The site on this target, a PEP-CTERM sorting domain-containing protein from an unclassified Duganella, poses a mixed chemical problem. It consists largely of loops, where glycine-rich backbone and charged groups lie among aromatic and aliphatic side chains, so a partner faces both polar and oily surfaces. All structures and effects described here are computed, and none is confirmed by experiment.

Target sequence: MQSWANLYAGTDGHGLDTRNWMAFKPSAGHIEKATISIFNDGIDTDFNPAAVYSLHAATAVDFGSLGVGPSLGSVTAGEANSLKVRYVDIQLNAFGVAYLNAHQGQQVIFGGVVTGSGHTGLFGGSRGVPEALLTVSAVPEPESYAMLLAGLGLVGWLARRKQRVA

Starting minibinder: GLKFRIVEFDDSIGATEEIIIELARRIVDSFDDYEANEVRIIPLKDKDGNEYELILYFVWDDDEDELVVDIYLVKVN

Backbone model:
Amino acid sequence: MQSWANLYAGTDGHGLDTRNWMAFKPSAGHIEKATISIFNDGIDTDFNPAAVYSLHAATAVDFGSLGVGPSLGSVTAGEANSLKVRYVDIQLNAFGVAYLNAHQGQQVIFGGVVTGSGHTGLFGGSRGVPEALLTVSAVPEPESYAMLLAGLGLVGWLARRKQRVA
Amino acid sequence: GLKFRIVEFDDSIGATEEIIIELARRIVDSFDDYEANEVRIIPLKDKDGNEYELILYFVWDDDEDELVVDIYLVKVN
Repeated sequence: MQSWANLYAGTDGHGLDTRNWMAFKPSAGHIEKATISIFNDGIDTDFNPAAVYSLHAATAVDFGSLGVGPSLGSVTAGEANSLKVRYVDIQLNAFGVAYLNAHQGQQVIFGGVVTGSGHTGLFGGSRGVPEALLTVSAVPEPESYAMLLAGLGLVGWLARRKQRVA
Repeated sequence: GLKFRIVEFDDSIGATEEIIIELARRIVDSFDDYEANEVRIIPLKDKDGNEYELILYFVWDDDEDELVVDIYLVKVN
């Protein structure tokens, strides 16, 4: 059964609360900065602009697990819905960057939680574009220079093989 | 839109089936793409703190020749 990241997160105005989640596999060197970008079409127009969407490390995708521990980054609903651009960028804080660095080469899950009163639902409505993106700024570790050079050679070699067929 | 059908419904939630369908429709409207045999599992908490999985199963209805969403609301704790 195929699983998807659930983008919709928030409260529904009837006392029901949902959380979203997304998964990434970081495979960069030492990560210095990271941003999670989540597609938001602004479908909910009656929302609490002071509500806060926050990201958390998660080991499972049940409701409780998606909201445990410190915030790894956040945005208000007012900020998320203020833009006509479809992606909402959330720069990860030091906890979020540490989470990624501790799990290089492994799948990591982020849980998303909306806190605040009233009806507030966020994210969704991507149309043929990725629903969520992880963008990192990384610096190769000194002991990995040889692997970096080998990797650059491999990428160049693969690019030439691709062009050779054309 | 899509037709929504309640297949399993845990009454502990205290919300009506109509409210759950309304929520499911808003969640599905947030999806850009879906097809038959896909499953979405939505973590959900009610106002009393009870936790559930809202399971959305996309099913092709051969009799109506259309895609529908079967809803399973299952209490977790």

Replacements always refer to the binder.

## Mutant 1: Arg40Asn

Arg40Asn is expected to enhance affinity and becomes the running best. In the binder's second strand, Arg40 has no lasting target contact, while asparagine only grazes target Trp4, Lys162 and Gln163. The binder shifts position, and its Asp32 stops packing against target Arg127. These contacts do not explain the gain.

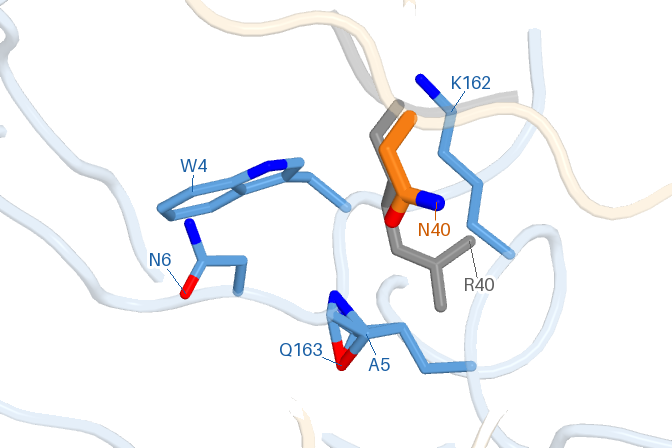
Arg40Asn near target Trp4, Asn6, Lys162 and Gln163, with the old side chain gray, the new one orange and target residues blue. Throughout, dashed lines are the polar contacts of just the one model drawn; the text counts only contacts that most of the models share.

## Mutant 2: Leu44Asp

With Leu44Asp, predicted affinity decreases sharply, and the replacement is dropped. Leu44, in the same strand, rests against target Leu16, whereas the mutant cannot be placed reliably on the target. A carboxylate probably suits this nonpolar contact poorly.

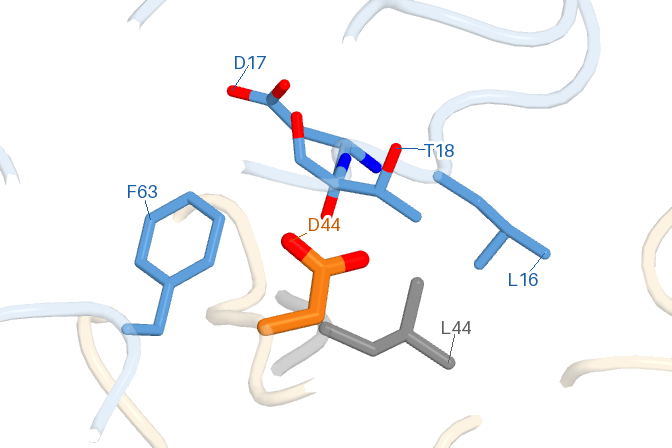
Leu44Asp overlaid on the earlier pose, with target Leu16, Asp17, Thr18 and Phe63.

## Mutant 3: Glu35Ile

Glu35Ile gives a better predicted binder and is kept. Neither side chain at this loop position contacts the target consistently, so the benefit is presumably indirect. Binder Asp32 gains packing and a salt bridge with target Arg127 and leaves the like-charged target Glu131. Binder Glu51 adds a hydrogen bond to the backbone of target Gly64.

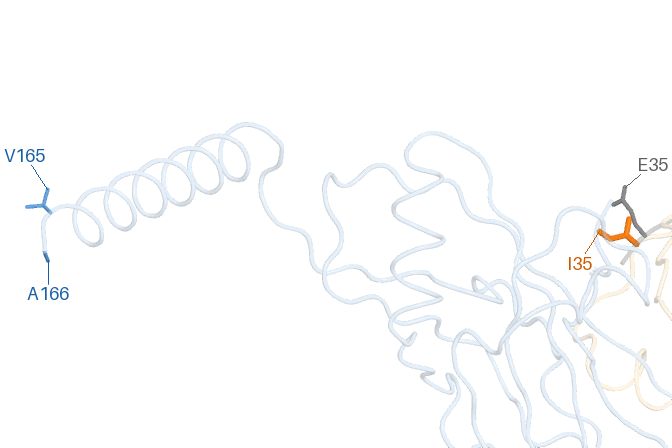
Glu35Ile with target Val165 and Ala166.

## Mutant 4: Leu23Phe/Ser30Phe/Asp32Ser

Leu23Phe/Ser30Phe/Asp32Ser is predicted to bind more weakly and is discarded. Both helix positions go from glancing contact to real packing: Phe23 against target Asp12, Leu16 and Thr18, and Phe30 against target Tyr8, Asp44, Phe123 and Gly124. In the following loop, Ser32 gives up the salt bridge to target Arg127. Placing rings against carboxylates may be costly, but no single replacement can be blamed.

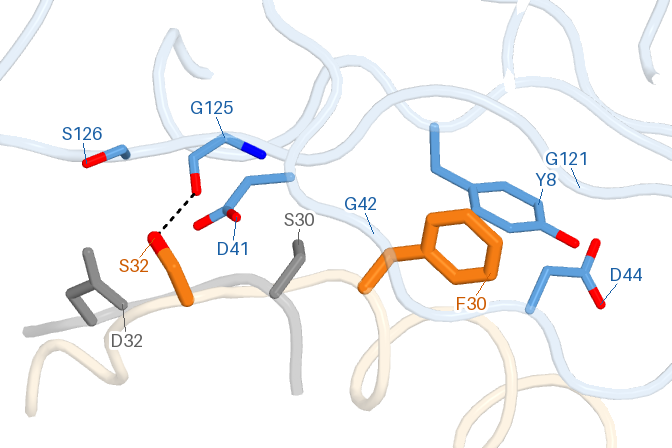
Ser30Phe and Asp32Ser with target Tyr8, Asp41, Asp44, Gly125 and Ser126.

## Mutant 5: Ile20Val

Predicted affinity increases with Ile20Val, which is carried forward. Both residues at this helix position merely brush target Leu16. Elsewhere, binder Asp32 trades its packing and salt bridge with target Arg127 for a hydrogen bond to target Ser126, and binder Ile35 now lies against that arginine. The smaller side chain may let the binder settle differently.

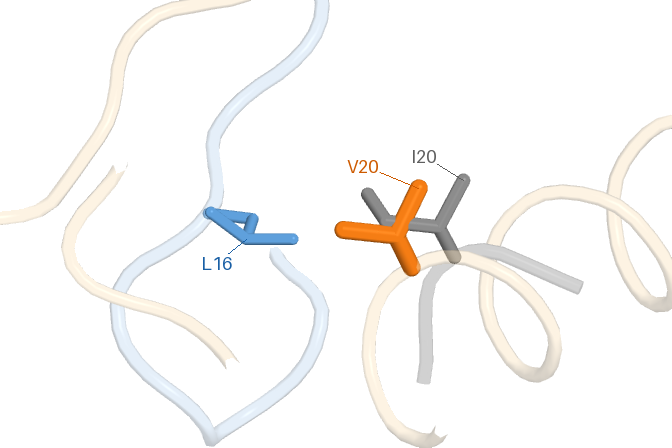
Ile20Val with target Leu16.

## Mutant 6: Glu22Asp

Glu22Asp is predicted to be harmless but no improvement, so the running best stands. Shortening this helix side chain preserves its charge and removes only a marginal contact with target His14, which apparently contributes little.

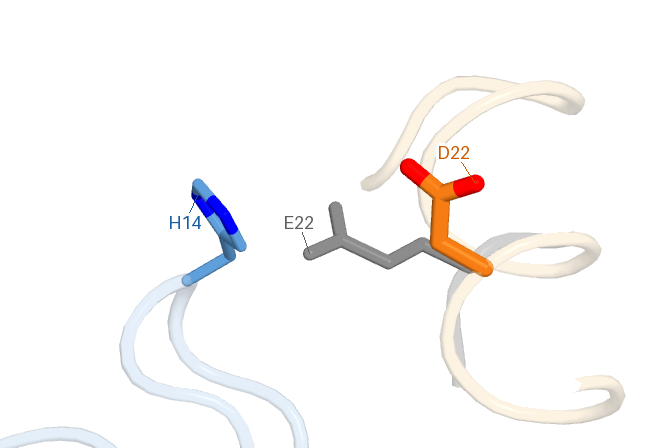
Glu22Asp with target His14.

## Mutant 7: Leu44Met

Leu44Met leaves predicted affinity about the same and is not adopted. Methionine lies against target Thr18 instead of Leu16, and binder Asn40 gains contact with target Asn6. Together with the aspartate result, this suggests that nonpolar character matters more here than leucine's exact shape.

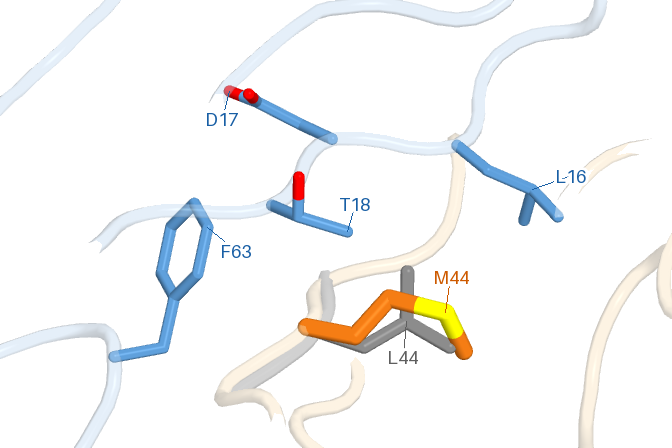
Leu44Met with target Leu16, Asp17, Thr18 and Phe63.

## Mutant 8: Asp46Leu

Asp46Leu is expected to reduce affinity greatly and is rejected. Asp46, in the second strand, only skims target Gly15 and Leu16, yet the mutant has no dependable binding position. So light a contact does not explain the loss; the aspartate may support the binder's own local structure.

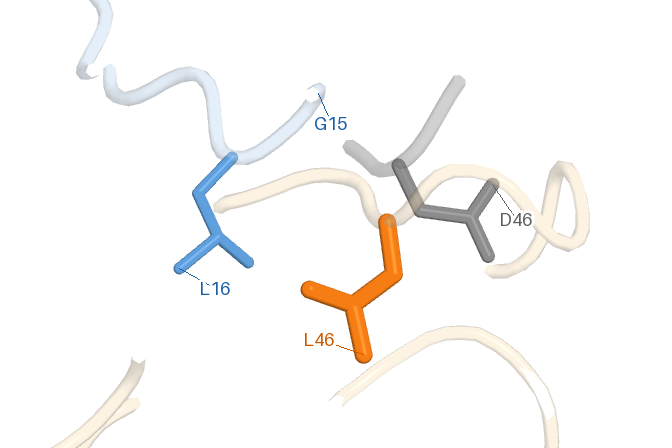
Asp46Leu with target Gly15 and Leu16.

## Mutant 9: Arg26Leu

Arg26Leu makes a much poorer predicted binder and is set aside. From the helix, Arg26 lies against target His119 and hydrogen-bonds to it. Leucine, shorter and without a side-chain donor, only brushes target Tyr8 and Ile43. The backbone bond between binder Pro43 and target Arg19 also disappears, suggesting that the disturbance spreads to the strand.

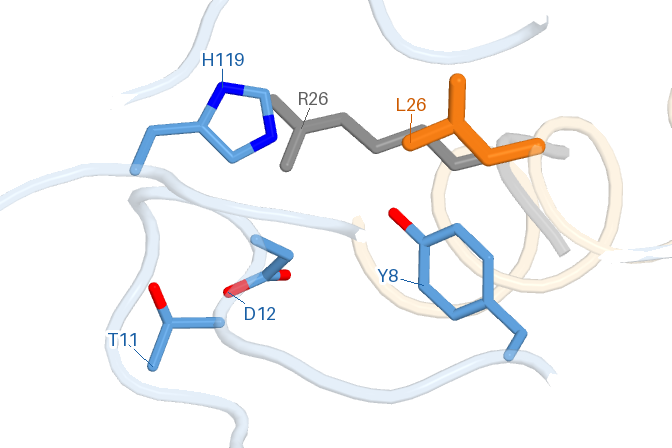
Arg26Leu with target Tyr8, Thr11, Asp12 and His119.

## Mutant 10: Arg26Tyr/Lys45Ala/Lys47His

Arg26Tyr/Lys45Ala/Lys47His is predicted to be very harmful, leaving the running best unchanged. Tyr26 packs against target Tyr8 but abandons His119. Ala45 and His47 preserve the backbone bonds to target Asp17 and Gly15, although His47 no longer packs against the glycine. Losing the histidine contact is a plausible cause, as with Arg26Leu, but the three effects cannot be separated.

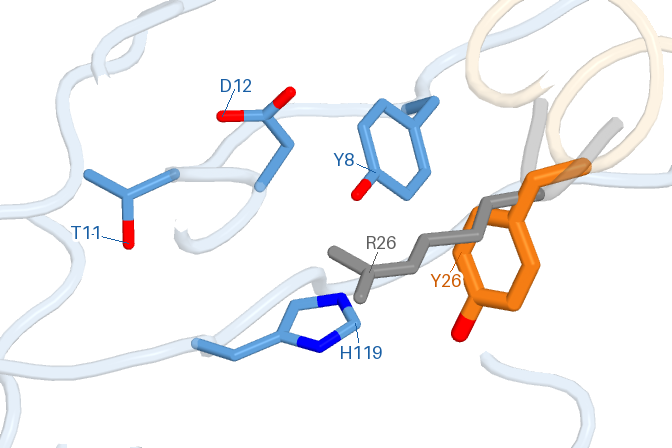
Arg26Tyr with target Tyr8, Thr11, Asp12 and His119.

## Mutant 11: Ile27Thr

Ile27Thr is predicted to bind far more weakly and is not retained. Ile27 in the helix covers target Tyr8, whereas the smaller, more polar threonine meets target Asn6. The binder shifts, with its Leu23 moving from target Leu16 to Tyr8 and its Asp32 leaving target Ser126. Nonpolar contact with the tyrosine ring probably holds the helix in place.

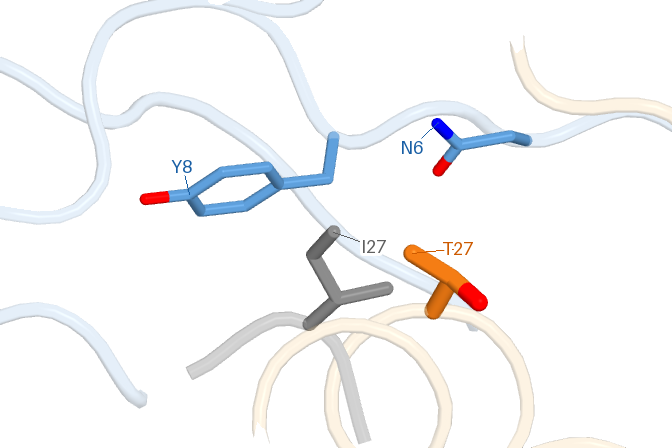
Ile27Thr with target Asn6 and Tyr8.

## Mutant 12: Ile42Thr

For Ile42Thr, predicted affinity decreases steeply, and isoleucine stays. Ile42 in the second strand sits against target Thr18, while the mutant's placement is uncertain. Threonine keeps the branching that favors strands, so the likely deficit is nonpolar bulk.

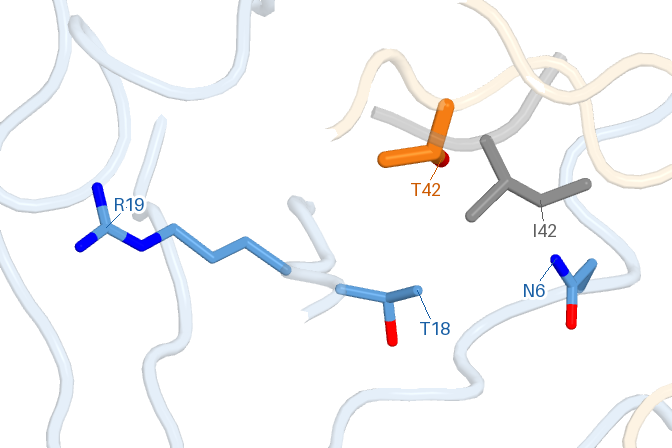
Ile42Thr overlaid on the earlier pose, with target Asn6, Thr18 and Arg19.

## Mutant 13: Asp32Gly

Asp32Gly is essentially neutral for predicted affinity and is not carried forward. Asp32 hydrogen-bonds to target Gly125, Ser126 and Arg127, while glycine bonds only to Arg127, through its backbone. The aspartate side chain thus appears dispensable in this design, despite its contacts.

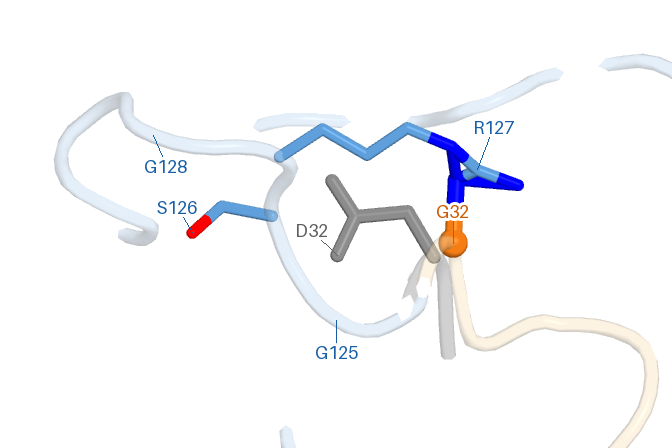
Asp32Gly with target Gly125, Ser126, Arg127 and Gly128.

## Mutant 14: Ser30Asn/Glu38Asp/Lys45Arg

Ser30Asn/Glu38Asp/Lys45Arg is predicted to be helpful and becomes the running best. Asn30 keeps the backbone bond to target Gly125, adds packing against target Tyr8 and hydrogen-bonds to the backbone of target Phe123. Asp38 retains the salt bridge to target Arg127 but loses a bond to the backbone of target Ser3. Arg45 keeps lysine's contacts and adds a salt bridge to target Asp17. The new polar pairings may account for the gain, though none is tested alone.

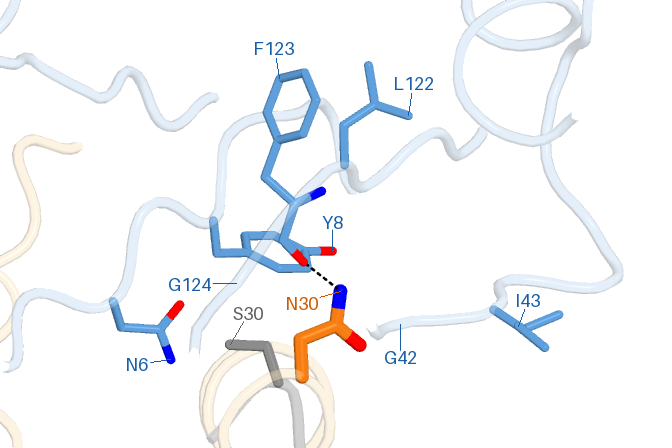
Ser30Asn with target Asn6, Tyr8, Phe123 and Gly124.

## Mutant 15: Pro43Val/Leu44Phe/Arg45Tyr

Pro43Val/Leu44Phe/Arg45Tyr is expected to reduce affinity severely and is discarded. The original strand segment bonds to the backbone of target Asp17 and Arg19, forms the Asp17 salt bridge, and packs against target Leu16, Phe63 and Leu66. No trustworthy complex emerges for the mutant. Crowding by the rings or loss of charge pairing could contribute, but the individual effects are unresolved.

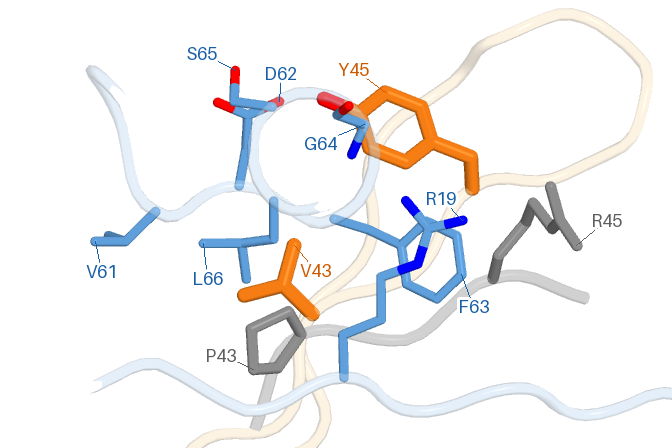
Pro43Val and Arg45Tyr overlaid on the earlier pose, with target Arg19, Asp62, Phe63 and Leu66.

## The resulting design

The best design overall is mutant 14, which carries Ile20Val/Ser30Asn/Glu35Ile/Glu38Asp/Arg40Asn/Lys45Arg. It is a far better predicted binder than the start, with a confidently modelled interface.

Final sequence: GLKFRIVEFDDSIGATEEIVIELARRIVDNFDDYIANDVNIIPLRDKDGNEYELILYFVWDDDEDELVVDIYLVKVN

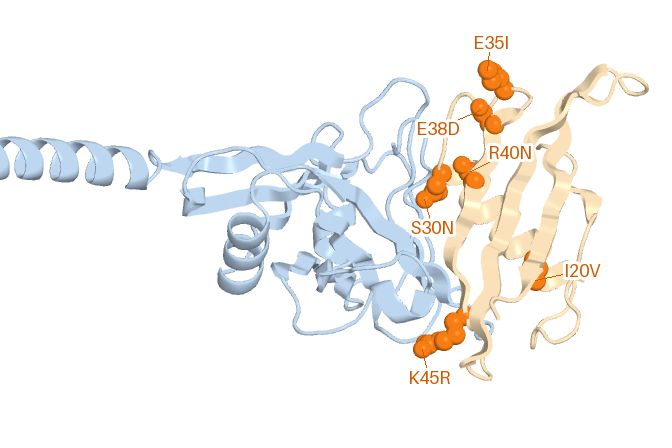
The final complex, with the target pale blue, the binder pale orange and side chains that differ from the start as orange spheres.

## What the target wants

The predictions favor a binder strand that pairs with the target backbone at Gly15, Asp17 and Arg19. It does best with isoleucine at binder position 42 against target Thr18, and leucine or methionine at 44. Binder Pro43 and Arg45 both contact target Phe63, with the arginine also pairing with target Asp17. Binder Asp46 is worth keeping despite its slight contact.

On the binder helix, the predictions favor Arg26 reaching target His119 and nonpolar Ile27 against target Tyr8. The best design also offers Asn30 to the target's loop backbone and Asp38 to target Arg127, although their separate value is unknown. The smaller Val20, nonpolar Ile35 and uncharged Asn40 each help with little direct contact when introduced, while positions 22 and 32 tolerate the single replacements tried.

The predictions disfavor threonine at 27 or 42, aspartate at 44, and leucine at 26 or 46. Every combination that introduces phenylalanine or tyrosine also fares worse, even where it adds packing.